# Exploring the interface of a minibinder against a Massilia polyhydroxyalkanoic acid system protein

The starting design was a helical minibinder of 93 residues, modelled against a polyhydroxyalkanoic acid system protein from an unclassified Massilia. All structures and binding effects described here were computed, not measured.

Target sequence: MADIQIVQEHKLSPERARAAAQQVADKVAAEFGMECRWDGEDVLRFERSGVEGALTLGEQRAALRIKLGFLMSAFGPAIEAKVADKMKRVFAAA

Starting design: NPITPNMTREEKVEALREQVAARKKLEKYLFAKKKFYEKLLKKDPGSKALDKILDDIDDEIIKIRFEVVELMFQVLNSDPKAVLKIHADFKKN

The binder's second helix laid I62, R65, F66, V69 and F73 across a largely hydrophobic target surface that included F32, V51, L71, M72 and F75. From its third helix, L84 touched target F70, F90 met target F75, and H87 hydrogen-bonded to the backbone of target L71. Salt bridges joined binder D55 to target K82 and R89, binder D59 to target K82, and binder E70 to target R48.

Each variant was built on and compared with the current lead, the best design up to that point.

## L84F

L84F left predicted affinity about the same, and the starting design remained the current lead. In the third helix, leucine had touched target F70, while phenylalanine reached target L71 as well. Binder D55 also gained a salt bridge to target K86, but the added contacts brought no clear benefit.

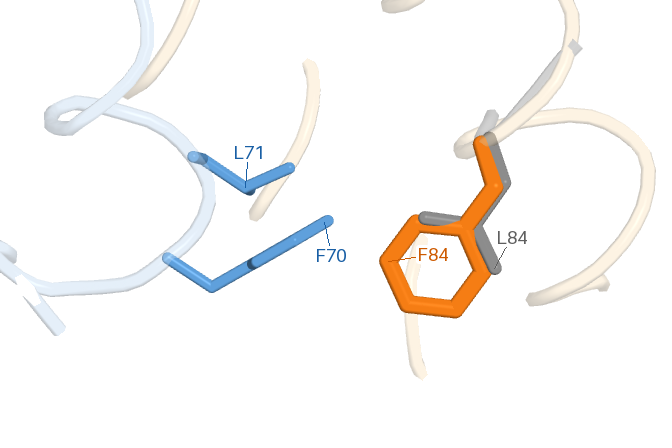
L84F beside target F70 and L71, with the old side chain in gray, the new one in orange and target residues in blue. These views use one predicted model apiece and draw its polar contacts as dashes; some don't hold up in repeat predictions, and the text doesn't count them.

## E70P/H87V

Predicted affinity fell sharply with E70P/H87V, and no reliable binding pose emerged. Proline cannot form the salt bridge to target R48 and tends to disrupt helices, while valine's side chain cannot hydrogen-bond to the backbone of target L71. Either replacement could have been responsible.

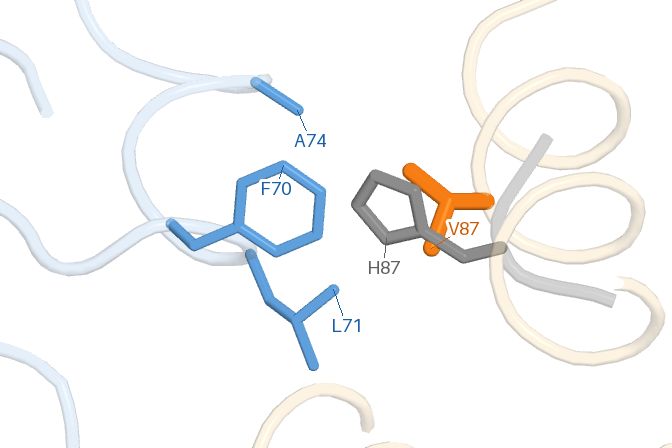
H87V near target F70, L71 and A74.

## H87V

H87V alone also caused a steep fall in predicted affinity. The binder could not be placed with confidence, even without the proline. Histidine had both rested against target L71 and bonded to its backbone, a dual role that the short, nonpolar valine probably could not fill.

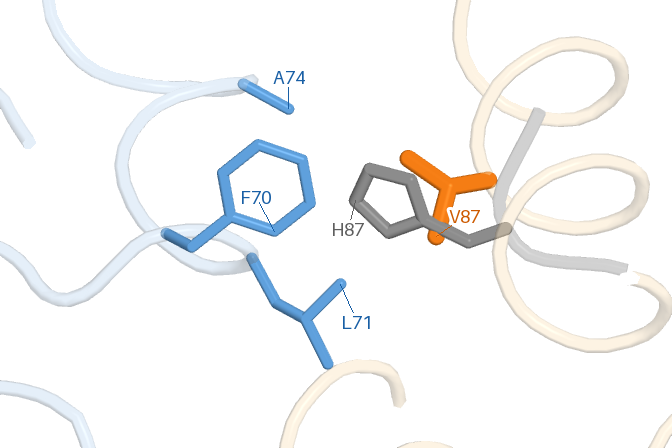
The single replacement H87V, with target F70, L71 and A74.

## R65E

With R65E, predicted affinity fell far below that of the current lead. Arginine had lain against target F75, whereas the variant had no dependable pose. A shorter, negatively charged side chain was plausibly a poor partner for that aromatic ring.

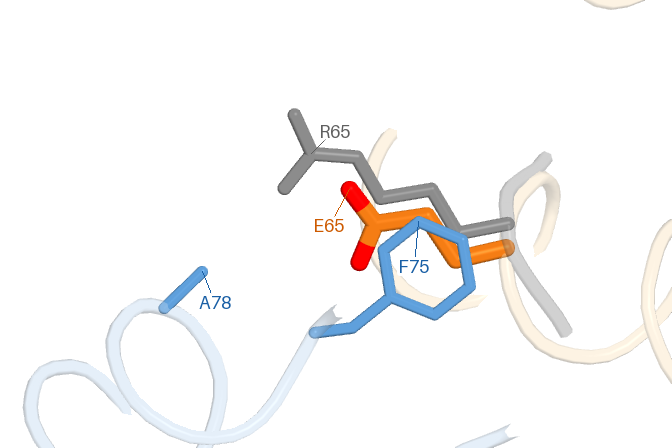
R65E beside target F75 and A78.

## D58T/D59N

The pair D58T/D59N lowered predicted affinity. Binder position 58 only grazed target K82 with either residue. Asparagine at 59 removed a like-charge approach to target E31 and hydrogen-bonded to E31 and K82, but gave up the K82 salt bridge. Binder D55 also lost its bonds to target R89 and the K82 backbone. The lost attractions may have outweighed the relief from repulsion.

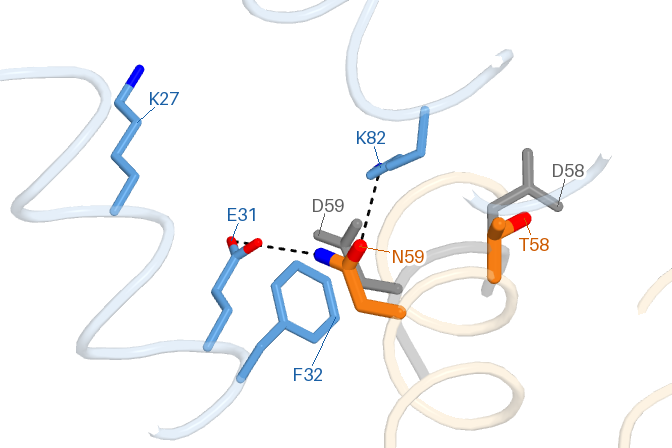
D58T/D59N among target K27, E31, F32 and K82.

## D59T/V69A

Predicted affinity fell for D59T/V69A. Threonine touched target E31 and F32 but offered K82 a hydrogen bond in place of a salt bridge. Alanine still met target L71 and M72. Elsewhere, binder M72 reached target L71, while binder D55 lost target R89 and binder F73 lost target S49 and G50. This variant could not separate the effects of its two replacements.

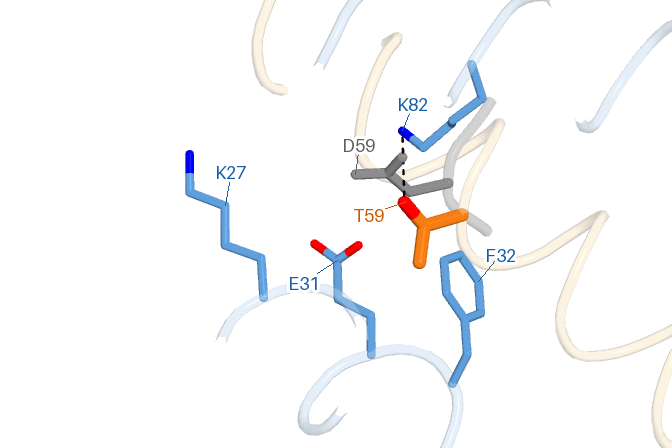
D59T with target K27, E31, F32 and K82.

## V69A

On its own, V69A reduced predicted affinity. Valine had touched target L71 and M72, but here alanine reached only M72. Binder F73 lost target G50, although binder F66 gained target M34. Alanine probably left this central hydrophobic site underfilled.

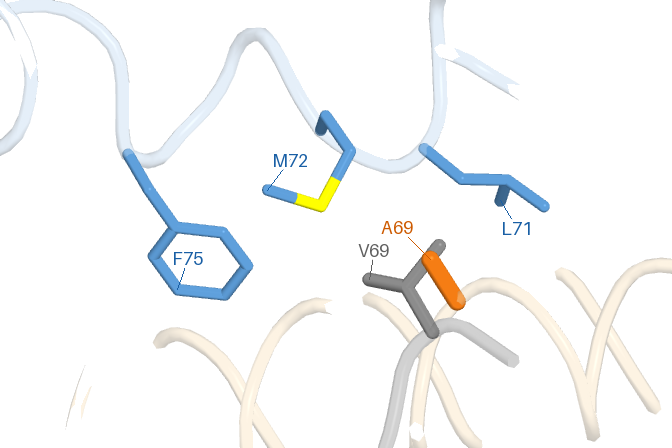
V69A facing target L71, M72 and F75.

## F90G

F90G sent predicted affinity sharply down, leaving no trustworthy model of the complex. Glycine removed the ring that had rested on target F75, and its flexibility may also have loosened the binder's third helix.

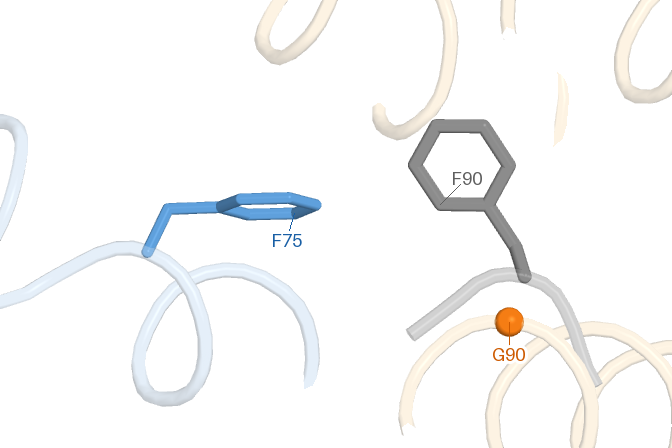
F90G next to target F75.

## I62Q

A fall in predicted affinity followed I62Q. Isoleucine had contacted target F32 and K82, while glutamine kept only F32. A polar amide was probably less suited to lying between an aromatic ring and the hydrocarbon stem of a lysine.

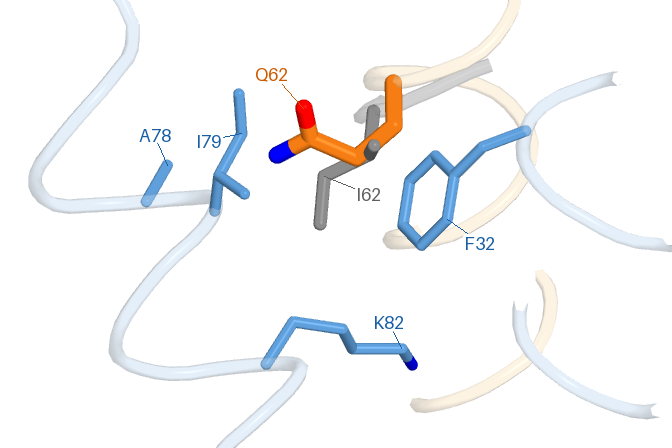
I62Q among target F32, A78, I79 and K82.

## F66Y/V69F

Predicted affinity fell steeply with F66Y/V69F, and the binder's placement became uncertain. Binder F66 had nestled among target F32, R48, V51 and M72, with binder V69 against target L71 and M72. A buried hydroxyl or crowding by the new ring could each have disturbed this central patch. The starting design was still the current lead.

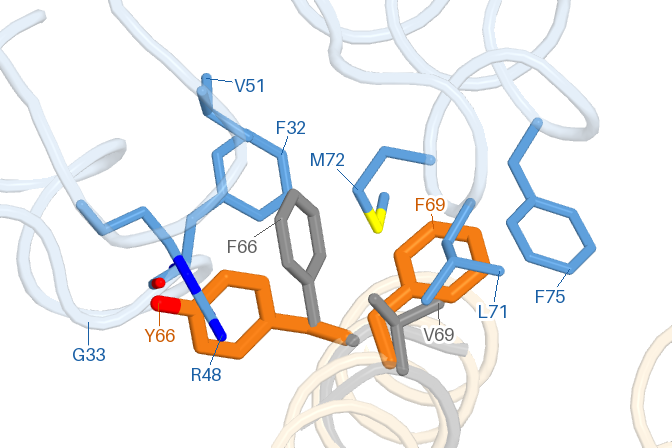
F66Y/V69F laid onto the earlier design's pose, near target F32, R48, V51, L71, M72 and F75.

## N1S/I62L

N1S/I62L raised predicted affinity and became the current lead. Binder position 1, in a loop, made no lasting target contact before or after. Leucine at 62 kept target K82 but lost F32 in this model, and binder F66 lost target V51, so the contacts did not explain the rise. Its place at the interface made I62L the likelier cause, but it was not tested alone.

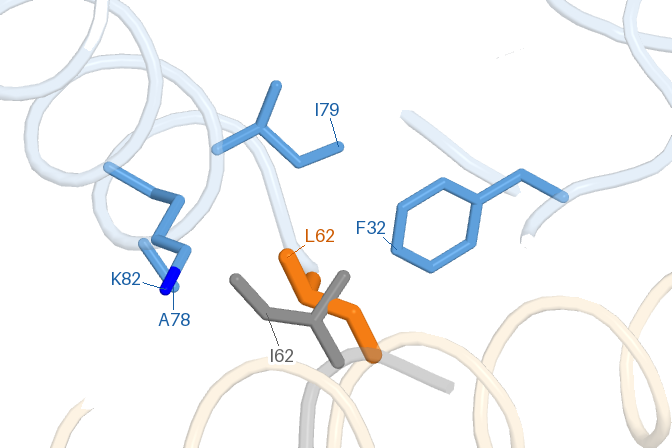
I62L among target F32, A78, I79 and K82.

## E70D

Predicted affinity rose with E70D, which was carried forward. Aspartate preserved the salt bridge to target R48 with a side chain one carbon shorter. Binder F66 gained contact with target I79, and binder M72 with target L71. The shorter link may have let the second helix settle more snugly.

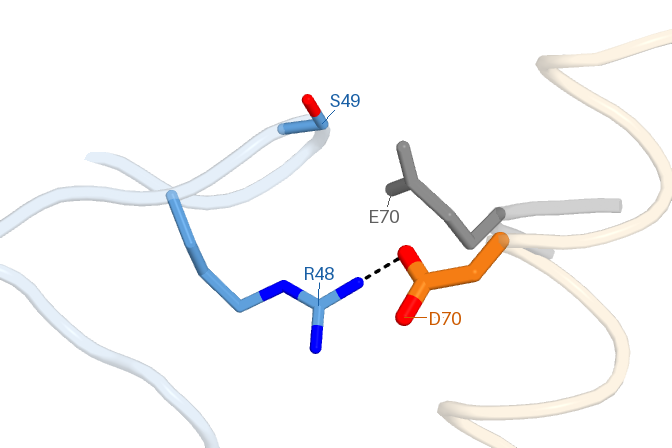
E70D beside target R48 and S49.

## D55S/F73N

Predicted affinity held roughly steady with D55S/F73N, and the pair was not kept. Serine hydrogen-bonded to target K82, giving up the salt bridges to K82 and R89 but also ending a like-charge approach to target D85. Asparagine only brushed target S49 and L71, where phenylalanine had covered both along with G50. Binder M72 also lost target L71. Reduced repulsion may have offset these losses.

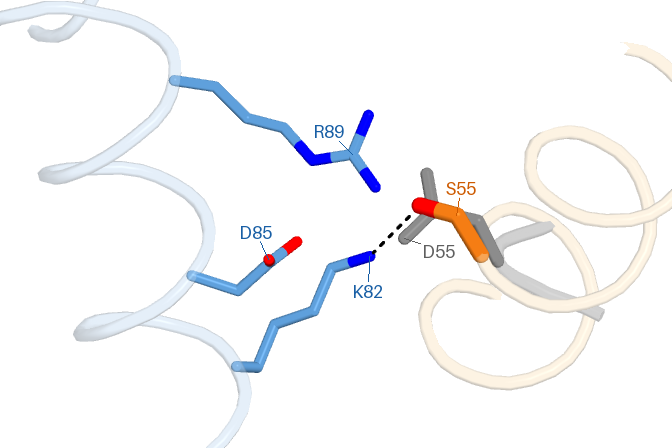
D55S near target K82, D85 and R89.

## D55N/K63E

D55N/K63E brought predicted affinity down. Like serine, asparagine at 55 exchanged salt bridges for hydrogen bonding to target K82. Lysine at 63 had scarcely reached target E31 and F32, whereas glutamate lay against F32 and put a negative charge near E31. That repulsion was a plausible cause, though it was not isolated.

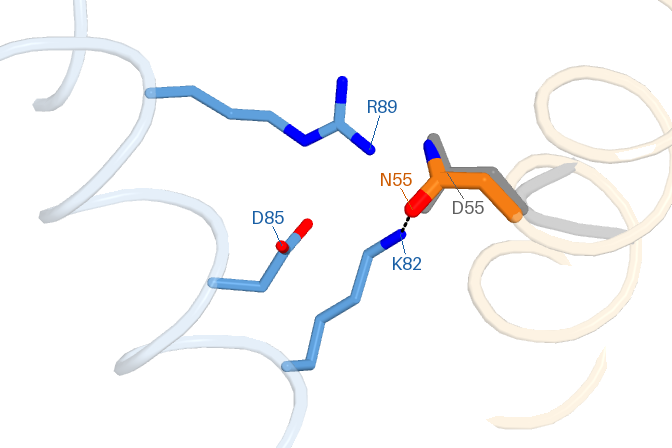
D55N near target K82, D85 and R89.

## R65Y/K91L

With R65Y/K91L, predicted affinity rose, and both replacements joined the current lead. Tyrosine kept arginine's contact with target F75 and added A78. In the third helix, leucine kept lysine's contact with target A74 and added F75. Binder F66 meanwhile exchanged target I79 for V51. Together, the uncharged side chains probably enclosed target F75 better than the charged ones had.

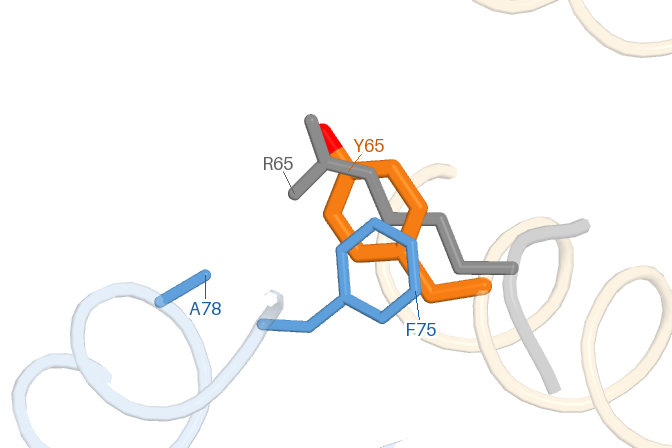
R65Y against target F75 and A78.

## Y65Q/F90Y

Predicted affinity fell when Y65Q/F90Y was introduced. Both new side chains still touched target F75, but glutamine lost A78. Binder F66 shifted from target V51 to I79, and binder H87 gained target F70. Less coverage at 65 or added polarity at either position could have accounted for the fall.

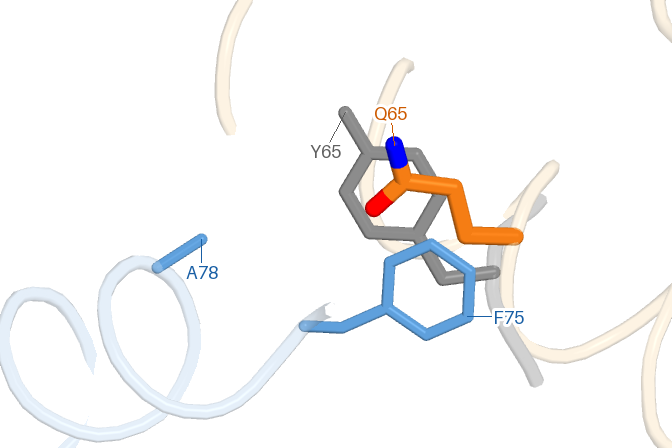
Y65Q against target F75 and A78.

## D55S/F73E

D55S/F73E lowered predicted affinity, leaving the current lead in place. Serine traded the links to target K82 and R89 for a hydrogen bond to K86. Glutamate hydrogen-bonded to target S49 but lost phenylalanine's packing over S49, G50 and L71. New contacts from binder D58 to target K82 and binder D59 to target K86 did not compensate. Since D55S/F73N had been tolerated, the charge at 73 was a reasonable suspect, although that pair had been built on a different lead.

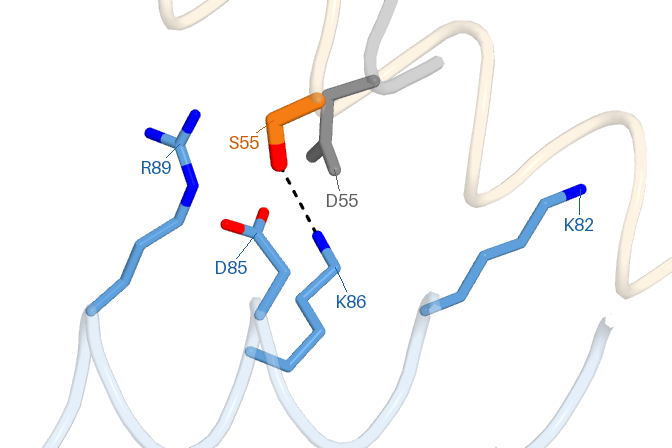
D55S with target K82, D85, K86 and R89.

## The final design: N1S/I62L/R65Y/E70D/K91L

The best design overall carried these five replacements, and its predicted affinity was far above that of the starting design.

Final sequence: SPITPNMTREEKVEALREQVAARKKLEKYLFAKKKFYEKLLKKDPGSKALDKILDDIDDEILKIYFEVVDLMFQVLNSDPKAVLKIHADFLKN

Its interface was modelled with confidence. Binder L62 now lay among target F32, A78, I79 and K82, and binder D59 formed salt bridges with target K27 and K82.

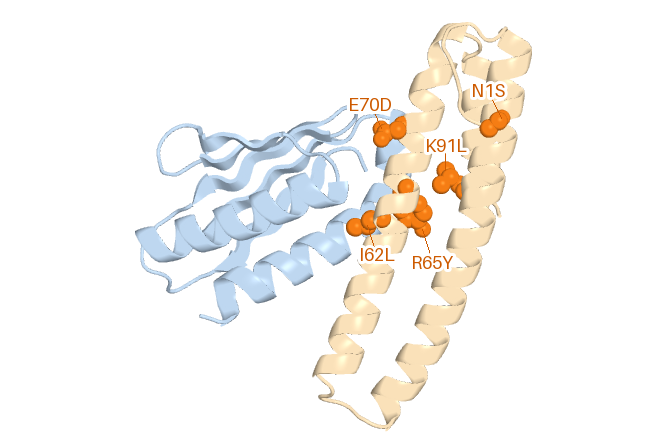
The final complex, with the target in pale blue, the binder in pale orange and side chains that differ from the start as orange spheres.

## What this target wants from a binder

The predictions favored a closely fitted hydrophobic center, with binder L62, F66 and V69 covering the surface around target F32, L71 and M72. Around target F75 they favored aromatic and aliphatic side chains, supplied by binder F90 and the pair Y65 and L91. The preferred polar anchors were histidine at binder position 87 for the backbone of target L71, aspartate at 70 for target R48, and probably aspartate at 59 for the nearby target lysines. Binder position 84 accepted leucine or phenylalanine, and positions 55 and 73 tolerated a pair of neutral polar residues.

The predictions argued against removing the binder's H87 or F90 rings, shrinking V69, or placing glutamine at 62 or glutamate at 65. With less certainty, because the evidence came from paired replacements, they also disfavored enlarging 66 and 69 together, neutralizing 59, adding polarity around target F75, and putting a negative charge at binder position 63 or 73.